# Mutating a minibinder against a peptidyl-prolyl cis-trans isomerase

The target is a peptidyl-prolyl cis-trans isomerase.

Target sequence: MTTALFETEVGNINIEFFSDDAPNTVKNFTKLISDGFYDGLAFHRVIPGFMAQGGCPNTRDGASGIPGTGGPGYNIKCEINSNKHLKGSLSMAHAGKDTGGSQFFIVYEPQPHLDGVHTVFGKTDDMDVVLKLTNGSKILKATLK

Starting binder sequence: GKSFMEELLERLKKKVPFLDPEELKELLKEAFEEIKKKPDSEEAKKKLYRKVKAVIKAYFSVFGEKVLKIAKKIVREEFKKHEGLSIKELQ

Structure prediction before any mutation:
């Protein structure tokens, strides 16, 4: 079972991946973790009652570019599956089918209108920590376990 | 009259009531500041359109297809409505 640890300014978020349901999405996400891609990035967009979004490289200290417009330099295809957007779901942000890259979000409450549109590729039970996130909260270090 | 920015934000908020217009306004201002460093030209206006569209797509990247399509349509319509204006006049 592949898991990850996101050490953030407000605490630790343990992530469990749905590797069978979203294999290429998980492979991409875990490669980015291994490369240190998420280290130092911020959750640039937190909407209470909805979700916390991060993974944009433009949010790193000293980076240029508008927060939210960046990615890893490539897109991945959506891997729509039967997992729903529920409390703690980890899902890929995108600006249309097959345009996701590095940006992800963690769902605060059920969002059925996103089911079948965004790839759910994991979950976390650490919602007590996730709910402390605010705009600009940093990922200090991301590691695979 | 209302500026391009004011009309765009008003239309988006009307269709997406949970939108934070001040947050989006600040992101859009950043796009304008980047383009204003270049000579005002048709090439610069095309780049501005692409950059504004990128900001909108990023802002609406977690709200589902319906909201994203509405936002993109509004951006396209407002740029067409103001296509005769200079970059300075658009802000």
């Amino acid at each position: 079972m592949t898991t990850a640890l996101f050490e953030t300014e407000v605490g630790n978020i343990n992530i469990e991946f749905f590797s069978d349901d979203a294999p290429n999405t998980v492979k991409n996400f875990t490669k980015l973790i291994s490369d240190g891609f998420y280290d130092g990035l911020a959750f640039h967009r937190v909407i209470p009652g909805f979700m916390a979004q991060g993974g944009c490289p433009n949010t790193r200290d000293g980076a240029s570019g508008i927060p939210g417009t960046g990615g890893p330099g490539y897109n991945i295809k959506c891997e729509i599956n039967s997992n729903k957007h529920l409390k703690g779901s980890l899902s890929m942000a995108h600006a249309g089918k097959d345009t996701g890259g590095s940006q992800f979000f963690i769902v605060y409450e059920p969002q059925p209108h996103l089911d079948g549109v965004h790839t759910v590729f994991g979950k976390t039970d650490d919602m007590d920590v996730v709910l402390k996130l605010t705009n600009g909260s940093k990922i200090l270090k991301a590691t695979l376990k | 009259g209302k500026s391009f920015m004011e009309e765009l934000l008003e239309r988006l908020k009307k269709k997406v009531p949970f939108l934070d217009p001040e947050e989006l306004k600040e992101l859009l201002k950043e796009a304008f500041e980047e383009i204003k460093k270049k000579p005002d030209s048709e090439e610069a206006k095309k780049k501005l359109y692409r950059k504004v569209k990128a900001v909108i797509k990023a802002y609406f990247s977690v709200f589902g297809e319906k909201v994203l399509k509405i936002a993109k349509k509004i951006v396209r319509e407002e740029f067409k409505k103001h296509e005769g204006l200079s970059i300075k006049e658009l802000q």

All structures and outcomes here come from computational prediction, not from measurement.

## 1. F63H

The F63H mutant is predicted to bind better than the starting design. In a binder loop, Phe63 lies against the target's Arg45, Ile47 and Phe50. Histidine keeps the Phe50 contact and hydrogen-bonds to Arg45, while the binder's Phe18 now settles against Ile47 and Phe50. A polar partner probably suits the arginine. This mutant becomes the baseline.

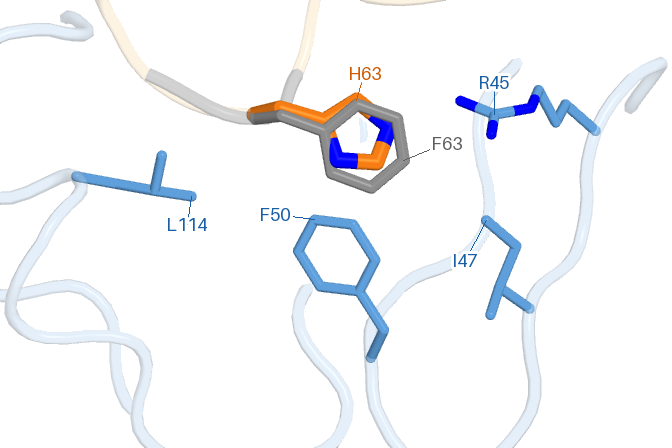
F63H near the target's Arg45, Ile47 and Phe50, with the old side chain gray, the new one orange and target residues blue. Only one of the repeated predictions is pictured each time, with dashes for its possible hydrogen bonds; a bond that most other predictions lack is treated as absent in the text.

## 2. D40E

D40E leaves predicted affinity about the same. Neither acidic residue makes steady contact with the target from this loop position, so the baseline keeps Asp40.

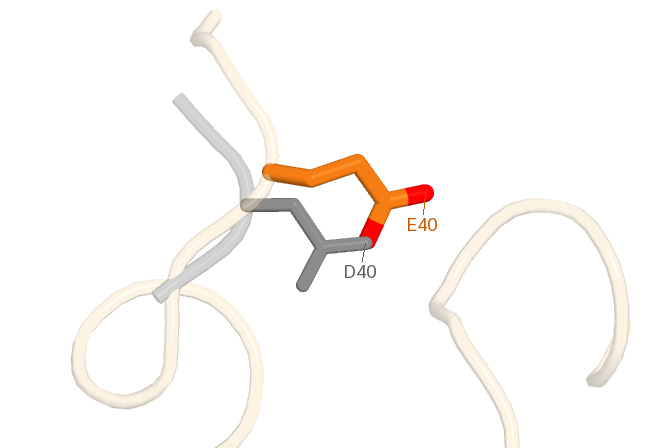
D40E, with no target residue close enough to draw.

## 3. L27F/H63F

Together, L27F/H63F are expected to hurt badly. Leu27, in the binder's helix 2, rests on the target's Ile66, whereas phenylalanine only grazes Ile66 and Pro67. Restoring Phe63 also removes its predecessor's hydrogen bond to Arg45, and Phe18 loses its target contacts. The drop exceeds the earlier gain from His63, suggesting that the larger ring at 27 fits poorly too.

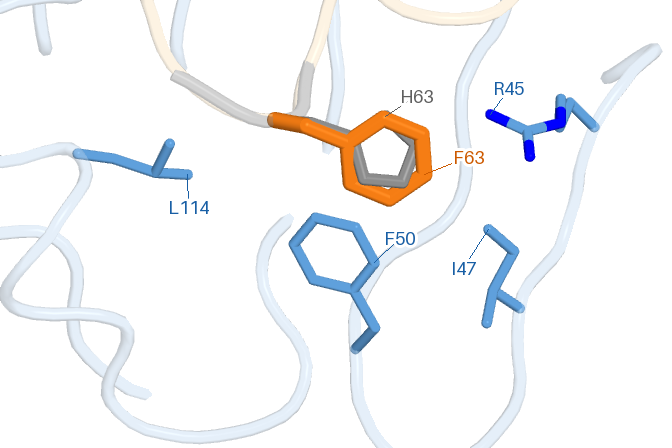
H63F beside the target's Arg45, Ile47 and Phe50.

## 4. L27Q

With L27Q, predicted affinity is lower. Glutamine still reaches the target's Ile66, but a polar amide is probably a poorer match than leucine for that hydrocarbon side chain. Leu27 stays.

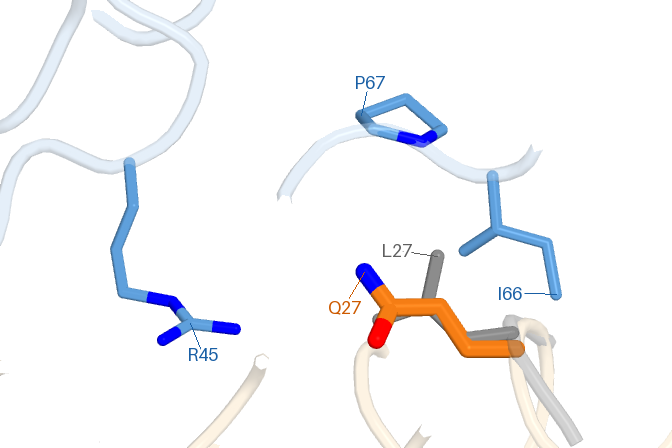
L27Q near the target's Ile66 and Pro67.

## 5. F18Y/E30M

F18Y/E30M is expected to enhance affinity. In its loop, Tyr18 preserves the ring's contacts with the target's Ile47 and Phe50, and its backbone gains a hydrogen bond to Arg45. In helix 2, Glu30 contacts the target's Ile66, while methionine covers Pro67 as well, a plausible fit for this nonpolar patch. Either swap could be responsible, and both enter the baseline.

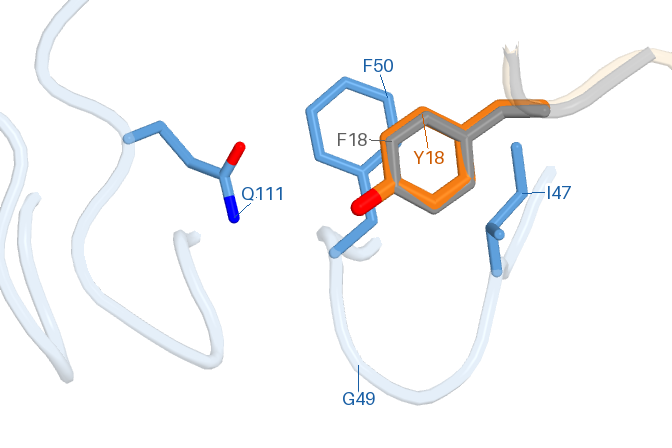
F18Y beside the target's Ile47 and Phe50.

## 6. Y18P/A31V/K57P/S61E

The mutant Y18P/A31V/K57P/S61E is predicted to bind far worse. It has no reliable pose, so only the baseline offers clues. There, Ala31 skims the target's Ile66, Lys57 leans on Ala95, and Ser61 hydrogen-bonds to Gln53 and the His94 backbone. Proline removes the ring at 18 and may distort helix 3 at 57, but no single cause can be isolated.

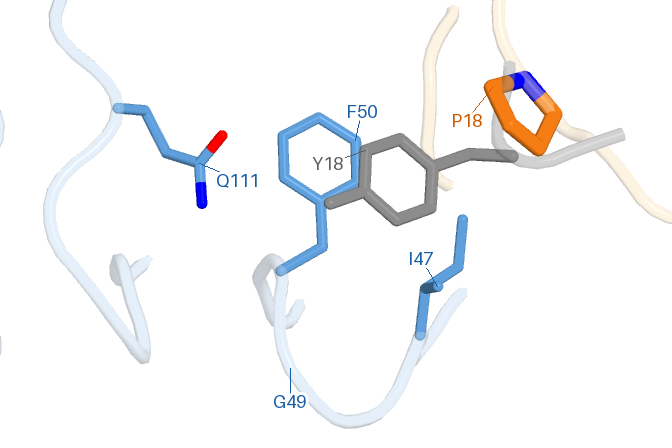
Y18P laid onto the baseline pose, near the target's Ile47 and Phe50.

## 7. E23N/A58G

E23N/A58G makes little difference to predicted affinity. Position 23, in helix 2, only brushes the target either way. In helix 3, Gly58 gives up alanine's contacts with the target's Gly68 and Thr69 but bonds to Arg45 through its backbone. Arg45 meanwhile loses hydrogen bonds from the binder's Tyr18 backbone and Tyr59 side chain. The changes may offset each other, and the baseline stands.

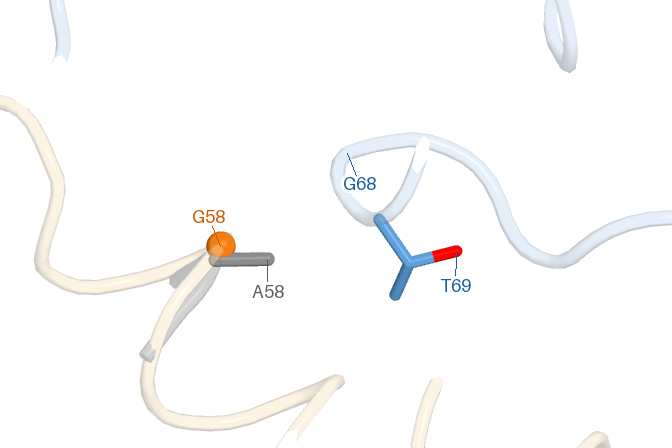
A58G next to the target's Gly68 and Thr69.

## 8. E23M/A54K/V55P/Y59F

Predicted affinity is much lower for E23M/A54K/V55P/Y59F, and no dependable pose emerges. In the baseline, Glu23 and Ala54 hardly meet the target, while Val55 sits on its Ile66 and Tyr59 engages its Arg45. Proline could disrupt helix 3, and phenylalanine lacks tyrosine's hydrogen-bonding hydroxyl, though the effects cannot be separated.

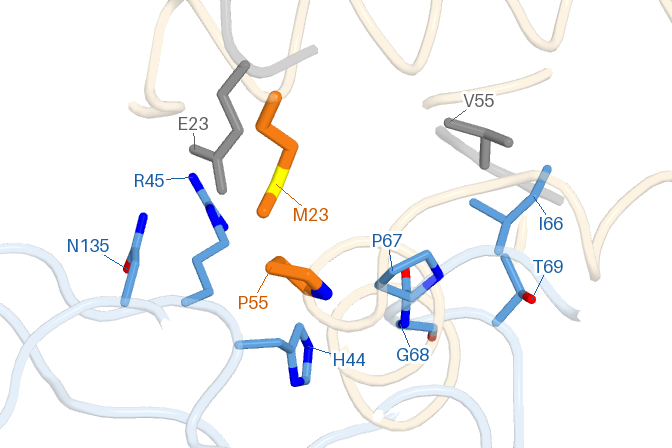
E23M and V55P laid onto the baseline pose, with target residues including Arg45, Ile66 and Asn135.

## 9. K51S/K57Q/Y59F/V62H

K51S/K57Q/Y59F/V62H is expected to reduce affinity sharply. Its placement on the target is uncertain. The baseline's Lys51 and Lys57 touch the target's Ile66 and Ala95 respectively, and Val62 nestles among Phe50, Met51, Gln53, Ala93 and Phe105. A larger, polar histidine is a likely misfit in that mostly hydrophobic pocket, although the other swaps may contribute.

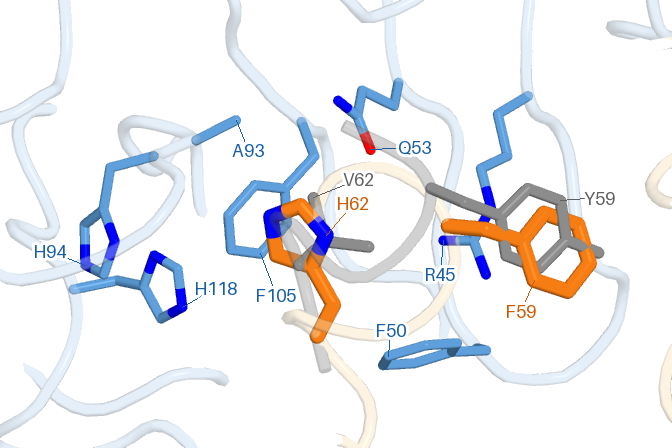
V62H and Y59F, with target residues including Arg45, Phe50 and Phe105.

## 10. V55S/Y59W

The V55S/Y59W mutant is predicted to bind much worse, with no trustworthy pose. Both positions lie in helix 3. Serine offers the target's Ile66 less nonpolar surface than valine, and tryptophan may not fit where tyrosine meets Arg45. Either could explain the loss.

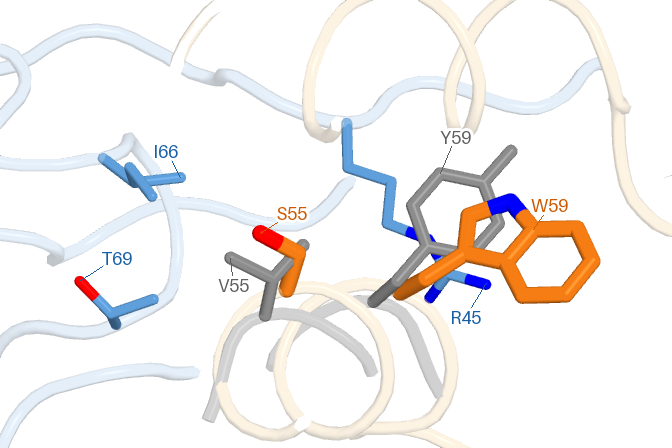
Y59W and V55S near the target's Arg45, Ile66 and Thr69.

## 11. E23N

On its own, E23N has essentially no effect on predicted affinity. Glu23 grazes the target's His44, Arg45 and Asn135, and asparagine grazes only Arg45. The Tyr18 backbone and Tyr59 side chain again lose their hydrogen bonds to Arg45, so these appear dispensable here. Comparison with mutant 7 also suggests that A58G is roughly neutral. The baseline keeps Glu23.

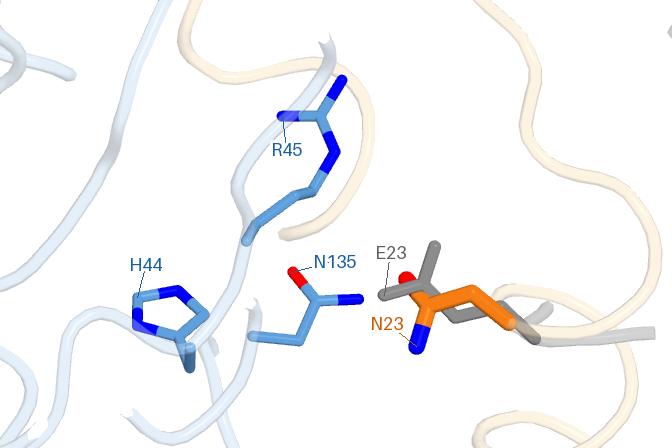
E23N near the target's His44, Arg45 and Asn135.

## 12. E23D/L68A

E23D/L68A is expected to hurt. Asp23 remains peripheral, while shortening Leu68 in the binder's helix 4 removes its contact with the target's Ala95. The binder's His63 gains contact with Arg45, apparently without compensating. Since position 23 tolerates asparagine, the lost leucine is the likelier cause, though it is not tested alone.

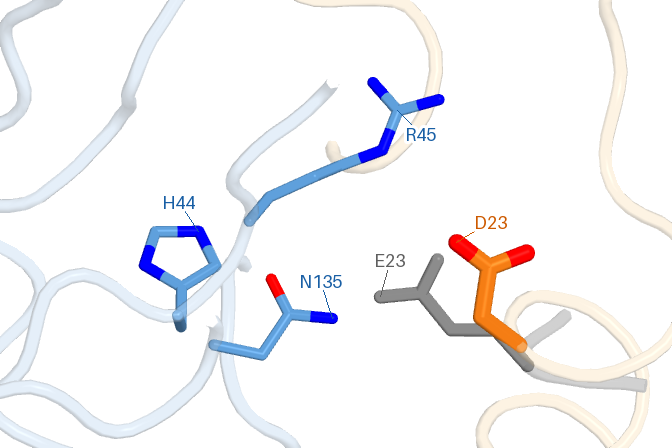
E23D beside the target's His44, Arg45 and Asn135.

## 13. K57Y

The K57Y mutant is predicted to bind about as well as the baseline. Tyrosine rests on the target's Ala95 just as lysine does, and the binder's Lys72 gains a hydrogen bond to the Ala95 backbone. An added bond need not improve a design, and Lys57 stays.

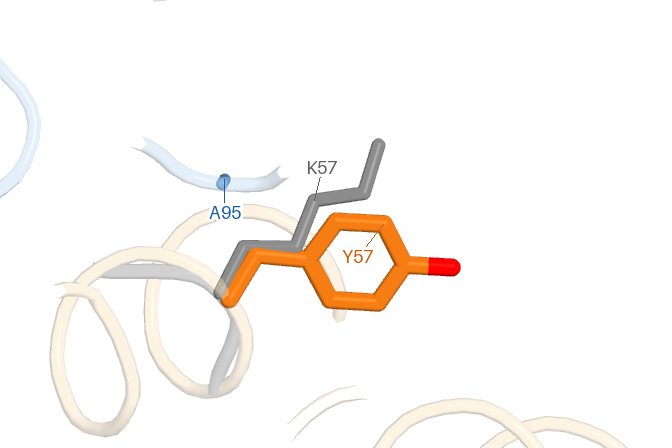
K57Y next to the target's Ala95.

## 14. S61Q/L68I

Predicted affinity barely moves with S61Q/L68I. Gln61 keeps the loop's backbone bond and contact with the target's His94, trading serine's bond to Gln53 for bonds to Gln103 and the Gly68 backbone. Ile68 still covers Ala95. Elsewhere, the binder's Glu65 reaches the target's Gly96 and Lys97, while its Lys51 leaves Ile66. This looks like an even exchange, and neither swap is kept.

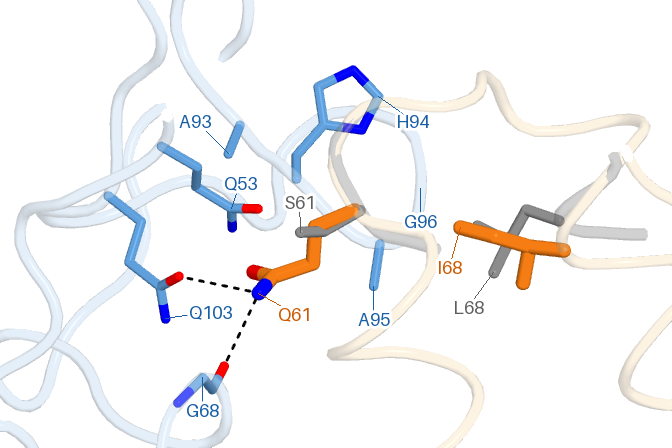
S61Q and L68I, with target residues including Gln53, His94, Ala95 and Gln103.

## 15. L27V/A31Q/K57R/E65A

L27V/A31Q/K57R/E65A is expected to reduce affinity greatly. Arg57 maintains contact with the target's Ala95, and position 65 still only skims Val117. The larger change is around the target's Ile66: Gln31 reaches it, but Val27, Met30 and Lys51 all lose it, and Met30 also leaves Pro67. Uncovering this hydrophobic patch probably accounts for much of the loss.

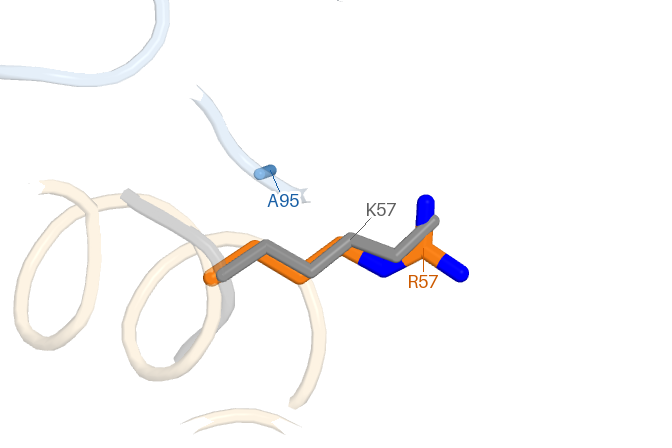
K57R beside the target's Ala95.

## 16. E34Q/A58G/H63D/E65D

The mutant E34Q/A58G/H63D/E65D is predicted to bind better. In helix 2, Glu34 has no steady target contact, whereas glutamine touches Ile66 and hydrogen-bonds to the Ser64 backbone. Asp63 turns histidine's hydrogen bond with the target's positively charged Arg45 into a salt bridge and still contacts Phe50. Asp65, in helix 4, settles against the target's Val117.

Gly58 makes only faint contact, and the Tyr59 side chain loses its bond to Arg45. Charge pairing and broader coverage plausibly outweigh these losses, but no swap can claim the gain alone. All four join the baseline.

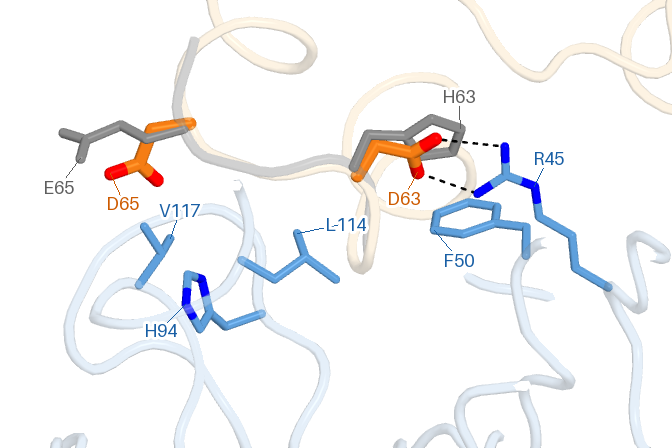
H63D and E65D, with target residues including Arg45, Phe50 and Val117.

## 17. M30F/S61G/G64S/L68I

For M30F/S61G/G64S/L68I, predicted affinity is far lower, and the pose is unresolved. Phenylalanine may not follow the target's Ile66 and Pro67 as flexible methionine does. Gly61 cannot make serine's side-chain bond to Gln53, and replacing Gly64, near the target's Leu114, Val117 and His118, could strain the binder loop. L68I, tolerated in mutant 14, is a weaker suspect.

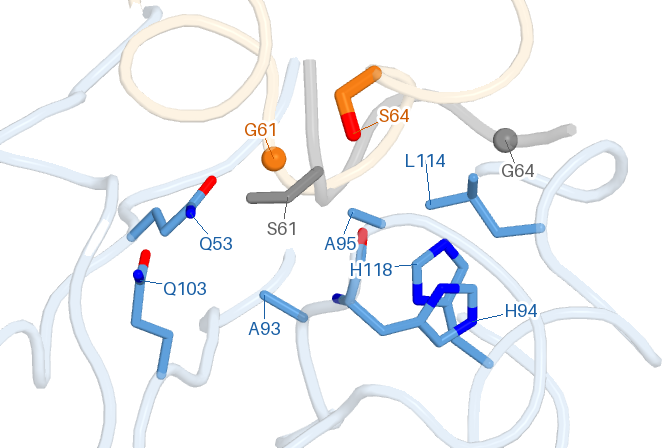
S61G and G64S, with target residues including Gln53, His94 and His118.

## 18. Y59K

Y59K alone is expected to hurt severely, leaving no credible pose. The baseline's Tyr59 lies against the target's Arg45 and bonds to it through its backbone. Lysine removes the ring and could place a positive charge beside the arginine. Mutants containing phenylalanine or tryptophan here also fare badly, so tyrosine's particular fit may matter, though those carry other swaps.

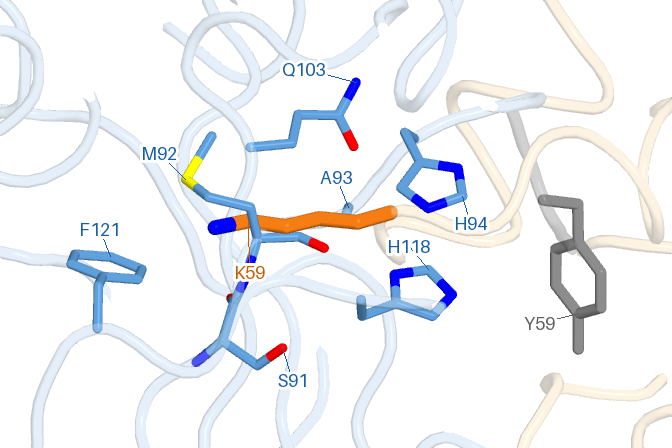
Y59K laid onto the baseline pose, with target residues including Ala93, His94 and Gln103.

## What the target wants from a binder

The best design is mutant 16, which carries F18Y/E30M/E34Q/A58G/F63D/E65D relative to the start. It is predicted to bind far better than the starting design, with a confidently modelled interface.

Final binder sequence: GKSFMEELLERLKKKVPYLDPEELKELLKMAFEQIKKKPDSEEAKKKLYRKVKAVIKGYFSVDGDKVLKIAKKIVREEFKKHEGLSIKELQ

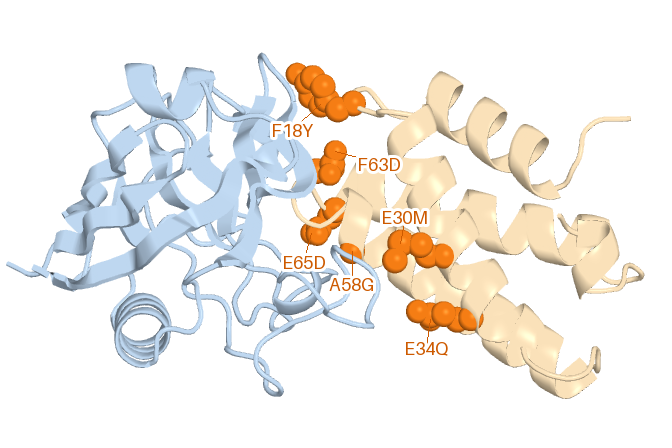
The final complex, with the target pale blue, the binder pale orange and side chains that differ from the start shown as orange spheres.

Around the target's Arg45, the predictions favor tyrosine at binder position 59 and a polar partner at 63, aspartate in the best design. An aromatic ring at 18 covers the target's Ile47 and Phe50. The binder's compact, nonpolar Val62 occupies the pocket lined by Phe50, Met51, Ala93 and Phe105, while position 61 holds the His94 backbone, with either serine or glutamine supplying further hydrogen bonds.

At the target's Ile66 and Pro67, the predictions favor hydrophobic cover from the binder's Leu27, Met30 and Val55, with Gln34 bonding to the nearby backbone. The target's Ala95 is served by leucine or isoleucine at binder position 68 and accepts lysine or tyrosine at 57. Positions 23 and 40 show little to gain from the conservative swaps tried.

The clearest swaps to avoid are lysine at 59 and glutamine at 27. Evidence from combined swaps also argues against resizing Leu27, trimming Leu68, enlarging Val62, removing the side chain at 61 and putting proline into helix 3.